Researcher: The target is a tetracyclin repressor-like C-terminal domain-containing protein from Aeromicrobium: MIDTAWDRLLDMIDHYADNPDRPVTVELEHTLAGLCVEAAREGSIDRELHMLATARWLSGLVAAHRVIRAMHPEVSPDDDLAVLRVIVTRWLHPARPGR

The starting design is an antibody Fv: VH: QVQLQQSGAELVKPGASVKLSCKASGYTFTNIYIYWVKQRPGQGLEWIGEINFGKGKTNFNEKFKSKATLTVDKSSSTAYMQLSSLTSEDSAVYYCTRLDYIGYWGQGTLVTVSA VL: DIQMTQSPASLSVSVGETVTITCRASENVNGNLAWYQQKQGKSPQLLVYAAILLADGVPSRFSGSGSGTQYSLKINSLQSEDFGSYYCQHFLRRPETFGGGTKLEIK

The two are predicted to dock like this:
């Protein structure tokens, strides 16, 4: 079964959040850029975003989440991942279709 | 592996209509767009329009809005484009594609409009 | 609609040469641009997406560049299988218009 590019993008973010030993590299940025392009065409991401810049900042958010986890190990990992997903969703999802 | 298999070539008379098909195989489509592209012989590519496979929502290039009608049949994983009131200007190869970063395109369907 | 202007319209070159094809958009497309190759009698195939990223299986002799309204596709050390037509396309908003194409022919 085929899921949406949005679902695959979120799964990629979750995977990197759950696997801190996996390096955040330019390859992640390129994969995320492809998913962003596809998700934008599907209507899940604001088409007017710069897709390469968006992918760069997404990978940076994954890295920043790891820094936050290291600084605050007393906070539940599930709670921090939920915050990361909210940030990504509100940033990328258009307020209405076509915006 | 995804394939987009298009229907065979069409020879039709001016004023008629034709319905082209684009069957997706290899997976079930949900919430993704199928795009249609026109290419006249020896010429470039024109974006005709798109249809969301799951929702049936369409968007068209205004140039083609009165010429083309897009539909889907989810049970057969097939998208359709009907071209109406054919003229010689409609003689072209018509492609269906996902326009995604993987780049799947159908093989194209030649439509020839001849008196 | 956003207009995409490609140049040159055609080009005669020899195997081993380096080729640059340009695409100008009538307004900023924010890197939301793709390049396609179409060999004679075949469907188009994606070469580059998001202005600079090579699609899977595309040789590294191909490269995309540019930003804003100006974009280029470069082919280093051209091979015999590279002859055909090349198209740019923006995907900033609908309609997702294509450039007029560049036909690359053997000299």
């Amino acid at each position: 079964m085929i899921d949406t590019a949005w679902d695959r993008l979120l799964d990629m973010i979750d995977h990197y959040a759950d696997n801190p030993d996996r390096p955040v590299t330019v390859e992640l940025e390129h994969t995320l850029a492809g998913l962003c392009v596809e998700a934008a065409r599907e209507g899940s991401i604001d088409r007017e975003l710069h897709m390469l810049a968006t992918a760069r900042w997404l990978s940076g958010l994954v890295a920043a989440h790891r820094v936050i986890r290291a600084m605050h190990p007393e906070v539940s990992p599930d709670d921090d991942l939920a915050v990361l997903r909210v940030i990504v969703t509100r940033w990328l999802h258009p307020a209405r279709p076509g915006r | 592996q995804v394939q987009l298999q298009q229907s065979g070539a069409e020879l039709v008379k001016p004023g008629a209509s034709v319905k082209l098909s684009c069957k997706a195989s290899g997976y079930t489509f949900t919430n993704i767009y199928i795009y249609w592209v026109k290419q006249r012989p020896g010429q470039g590519l024109e974006w005709i329009g798109e249809i969301n496979f799951g929702k049936g929502k369409t968007n068209f290039n205004e140039k083609f809005k009165s010429k083309a009608t897009l539909t889907v049949d989810k049970s057969s994983s097939t998208a359709y484009m009907q071209l109406s009131s054919l003229t010689s200007e409609d003689s072209a190869v018509y492609y269906c594609t996902r326009l995604d970063y993987i780049g799947y395109w159908g093989q194209g369907t030649l439509v020839t409009v001849s008196a | 609609d956003i207009q995409m202007t490609q140049s040159p319209a055609s080009l005669s070159v020899s195997v081993g040469e380096t080729v640059t094809i340009t695409c100008r958009a009538s307004e900023n497309v924010n890197g939301n641009l793709a390049w396609y190759q179409q060999k004679q009698g075949k469907s188009p195939q994606l070469l580059v997406y998001a202005a600079i990223l090579l699609a899977d299986g595309v040789p590294s002799r191909f490269s995309g560049s540019g930003s804003g309204t100006q974009y280029s596709l470069k082919i280093n050390s051209l091979q015999s299988e590279d002859f055909g037509s090349y198209y740019c396309q923006h995907f900033l908003r609908r309609p997702e218009t294509f450039g007029g194409g560049t036909k690359l022919e053997i000299k």

How does it sit?

Modeller: It has no reliable placement on the target. Every structure and outcome here is computed, not measured. Numbering runs sequentially along each chain, and binder residues are marked HC (heavy chain) or LC (light chain).

Researcher: The first step combines HC Y101V, LC G31L and LC I52D, in loops H3, L1 and L2. Without a pose, the old residues have no known contacts.

Modeller: The trio ranks lower than the start, which remains the working design. The placement is still uncertain, so contacts offer no explanation.

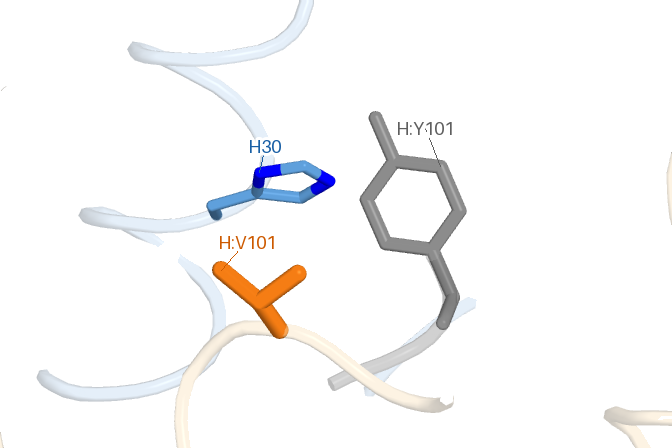
HC Y101V near target H30, with the old binder overlaid on the new pose, the old side chain gray, the new one orange and the target blue. These views use one predicted model apiece and draw its polar contacts as dashes; some don't hold up in repeat predictions, and the text doesn't count them.

Researcher: What about HC N31Q in H1, HC L99F in H3 and framework LC Y49A, again without known partners?

Modeller: The calculation disfavors them, and they are dropped. No dependable pose emerges to say why.

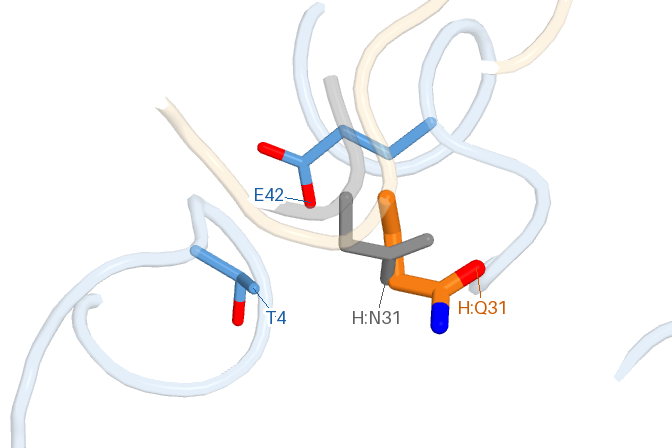
HC N31Q with target T4 and E42.

Researcher: And HC D100G, removing an H3 aspartate that also has no defined contacts?

Modeller: That is predicted to be advantageous and enters the working design. The antibody now settles, with the glycine grazing target E38 and R41. Removing a negative charge near E38 may help, as may glycine's flexibility.

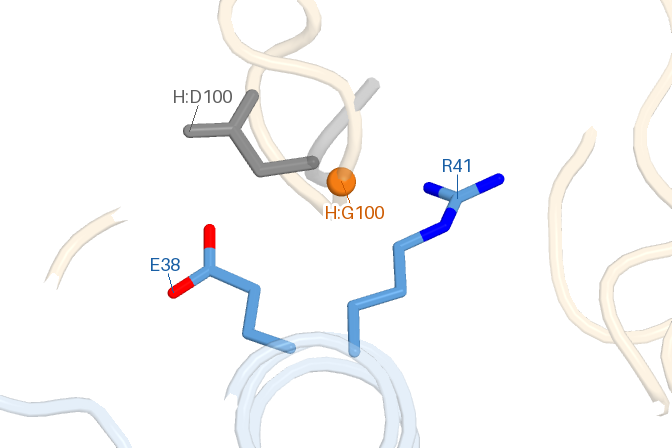
HC D100G with target E38 and R41.

Researcher: HC Y27, in H1, hydrogen-bonds to target R8. What does HC Y27Q do?

Modeller: It ranks about level and is not adopted. Glutamine finds no lasting partner, and the HC Y101 backbone loses its hydrogen bond to target E38, so neither bond seems essential.

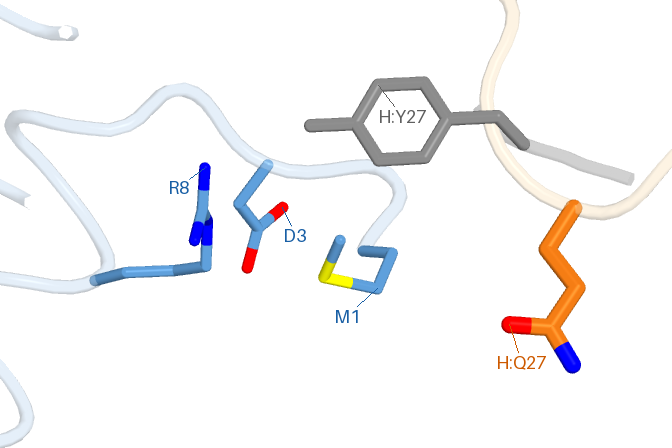
HC Y27Q with target M1, D3 and R8.

Researcher: LC L53, in L2, rests against target H30 and L52. How does LC L53I compare?

Modeller: It is predicted to be tolerated, without gain, so leucine stays. The similarly sized, nonpolar isoleucine covers the same residues, though that HC Y101 backbone bond again disappears.

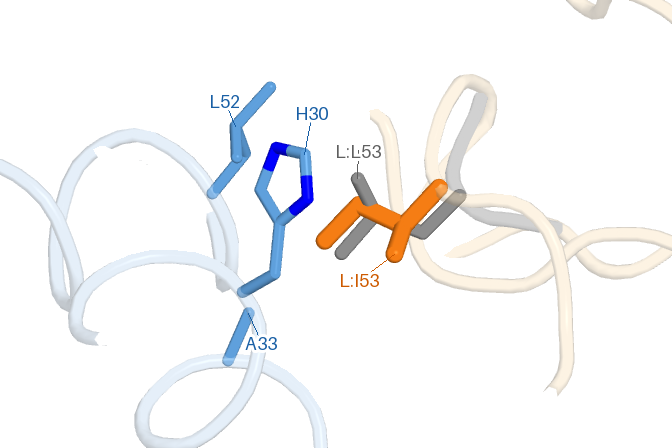
LC L53I with target H30, A33 and L52.

Researcher: LC G31 just brushes target H50. What happens with LC G31H?

Modeller: It is inferior by the score, and glycine stays. The pose becomes unreliable, perhaps because L1 lacks room for a ring or needs glycine's backbone freedom.

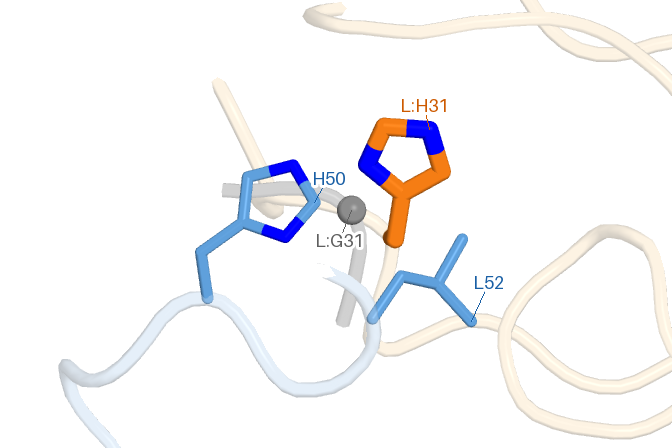
LC G31H with target H50 and L52.

Researcher: Take HC L99R, HC I102V and LC F91Y together. HC L99 lies against target R41, and HC I102 skims target E38. In L3, LC F91 packs against target V37 and R41, and its backbone hydrogen-bonds to target R47.

Modeller: This set ranks far lower and is discarded. The antibody loses its defined placement. Arginine beside target R41 could be repelled, and the added hydroxyl could crowd a snug site, but neither is tested alone.

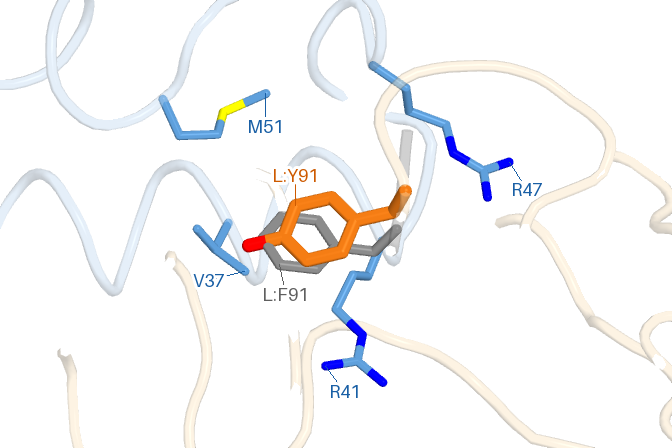
LC F91Y with target V37, R41, R47 and M51.

Researcher: Consider HC Y27L, HC G100D and LC L53W. The old residues respectively bond to target R8, graze target E38 and R41, and cover target H30 and L52.

Modeller: The combination is predicted to be damaging and is not kept. The pose is uncertain, as in the earlier designs with that aspartate, although the other changes may contribute.

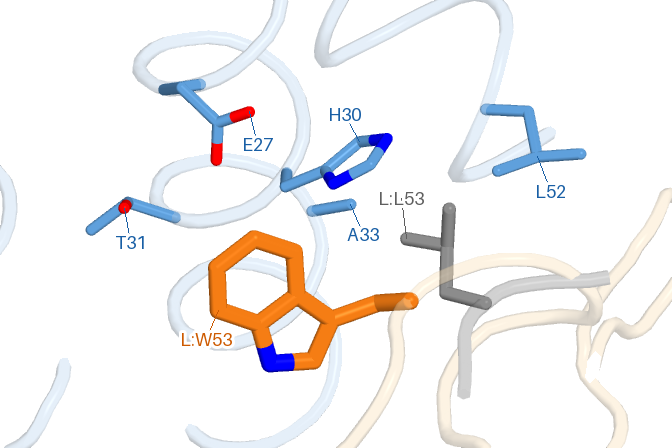
LC L53W with target E27, H30, T31, A33 and L52.

Researcher: LC L92, in L3, leans on target E48. How does LC L92Y fare?

Modeller: The calculation favors it, and it joins the working design. Tyrosine keeps that contact, while LC R93 gains a salt bridge to target E48 and HC Y35 a hydrogen bond to the target R41 backbone. The broader ring may seat L3 better against the target loop.

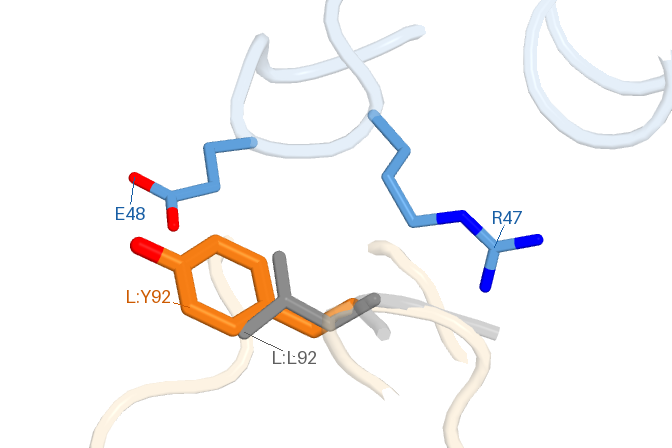
LC L92Y with target R47 and E48.

Researcher: What of HC L99I, HC Y101S and LC L53T? The old side chains respectively pack against target R41, target G34 and E38, and target H30 and L52.

Modeller: Together they rank lower, so none is carried forward. Isoleucine still meets target R41, and serine touches target G34 and hydrogen-bonds to E38. Threonine hardly reaches target L52, though LC A50 now contacts it. The smaller side chains may surrender more packing than these gains repay.

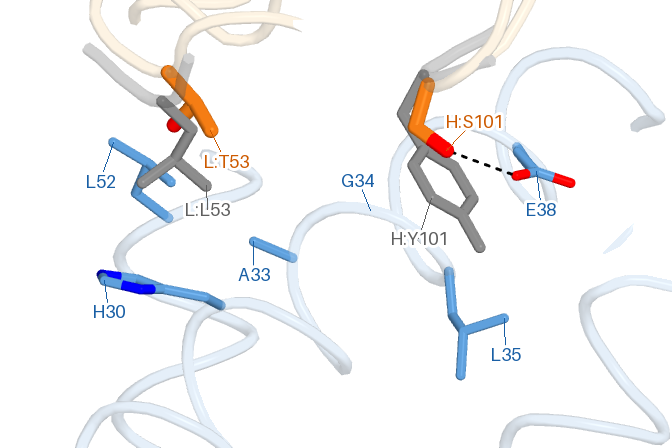
HC Y101S and LC L53T with target H30, A33, G34, L35, E38 and L52.

Researcher: HC Y33, in H1, sits against target E42. What about HC Y33W?

Modeller: The ranking is essentially unchanged, and the working design keeps tyrosine. Tryptophan retains the packing and hydrogen-bonds to the target E42 backbone, while LC R94 packs against target R47. These extra contacts bring no evident benefit.

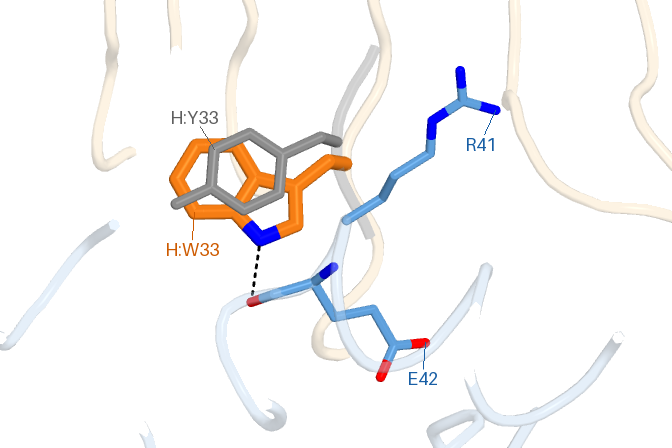
HC Y33W with target R41 and E42.

Researcher: Suppose we combine LC A50R, LC L53Q and LC Y92L. Alanine lightly touches target V37, leucine covers target H30 and L52, and tyrosine meets target E48.

Modeller: That is strongly disfavored by the calculation and set aside. No trustworthy pose remains. An earlier design with LC L92 had one, so the long polar L2 side chains are suspects, probably ill suited to this largely nonpolar patch.

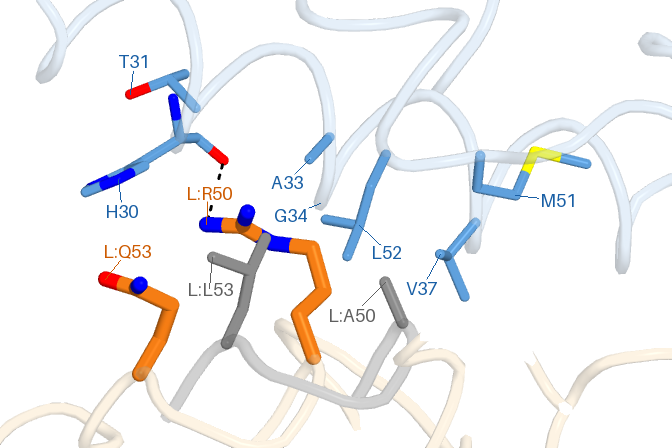
LC A50R and LC L53Q with target H30, T31, A33, G34, V37, M51 and L52.

Researcher: LC R94 lies close to target R47, another positive charge. What does LC R94G do?

Modeller: It is inferior by the score, so arginine stays. Glycine scarcely contacts target R47. Also lost are the hydrogen bonds from LC Q89 to target R41 and from the LC F91 backbone to target R47, plus HC Y101's packing on target E38. A looser L3 may cost more than relieving the repulsion saves.

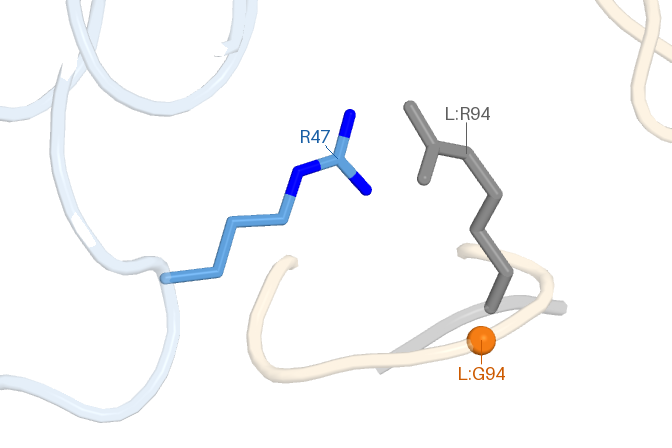
LC R94G with target R47.

Researcher: Now HC I32H, HC Y33W and HC I102M. HC I32 grazes target E42, HC Y33 packs against it, and HC I102 has no consistent partner.

Modeller: This ranks far higher and becomes the working design. Histidine brushes target D3, tryptophan stays on target E42, and methionine packs against target R41. That comes despite losing the HC Y35 bond to target R41, an HC R98 salt bridge to target E38, and HC Y101's contact with target G34. Flexible methionine may fit along the arginine's nonpolar stem. Tryptophan alone made little difference, so the gain presumably needs one or both of the other changes.

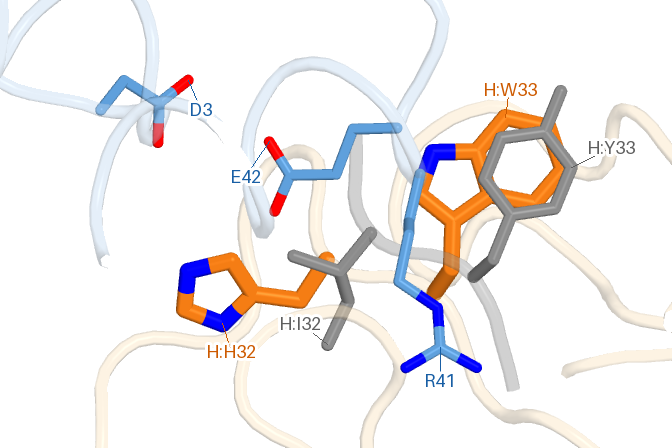
HC Y33W and HC I32H with target D3, R41 and E42.

Researcher: LC E96, in L3, forms salt bridges with target R41 and R47. And LC E96D?

Modeller: It is predicted to be severely damaging, so glutamate stays. Aspartate, one carbon shorter, bridges only target R47, suggesting that reach matters as well as charge. HC M102 leaves target R41, and the LC F91 backbone bond to target R47 disappears. New contacts from HC W33 to target E42 and HC Y35 to target R41 do not compensate.

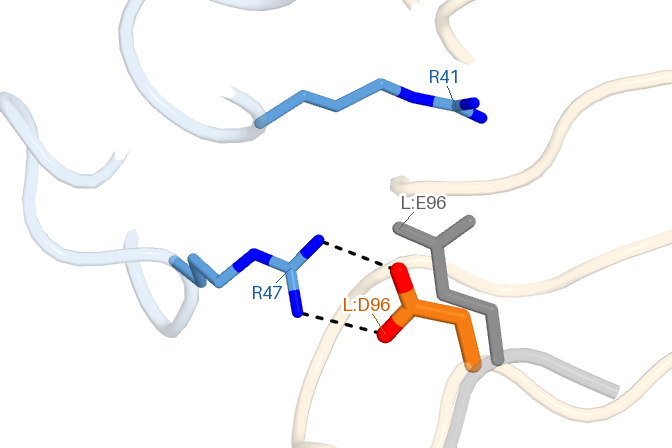
LC E96D with target R41 and R47.

Researcher: Which design is best overall?

Modeller: The one carrying HC I32H, HC Y33W, HC D100G, HC I102M and LC L92Y. It ranks far above the start, with moderate confidence in its predicted interface: VH: QVQLQQSGAELVKPGASVKLSCKASGYTFTNHWIYWVKQRPGQGLEWIGEINFGKGKTNFNEKFKSKATLTVDKSSSTAYMQLSSLTSEDSAVYYCTRLGYMGYWGQGTLVTVSA VL: DIQMTQSPASLSVSVGETVTITCRASENVNGNLAWYQQKQGKSPQLLVYAAILLADGVPSRFSGSGSGTQYSLKINSLQSEDFGSYYCQHFYRRPETFGGGTKLEIK

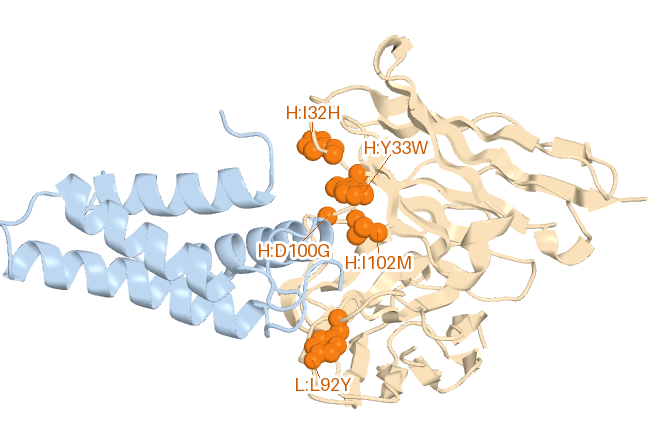
The whole final complex, with the target pale blue, the binder pale orange and side chains differing from the start as orange spheres.

Researcher: What does this target want from a binder?

Modeller: The predictions favor surrounding target R41, on a helix, with nonpolar HC L99, HC M102 and LC F91, a hydrogen bond from LC Q89, and an acid at LC E96 long enough to bridge both R41 and R47. Along the target loop, they favor aromatic LC Y92 and positive LC R93 at E48, with LC N30 and LC N32 bonding to its backbone.

Around this center, the preferred design places HC Y101 and HC W33 rings against target E38 and E42, HC N31 at target D3, and a medium aliphatic side chain at LC 53 against target H30 and L52. Glycine is favored at HC 100 and LC 31.

The predictions argue against aspartate at HC 100 or LC 96, histidine at LC 31 and glycine at LC 94. Less certainly, since these come in combinations, they discourage arginine at HC 99 and polar replacements in L2.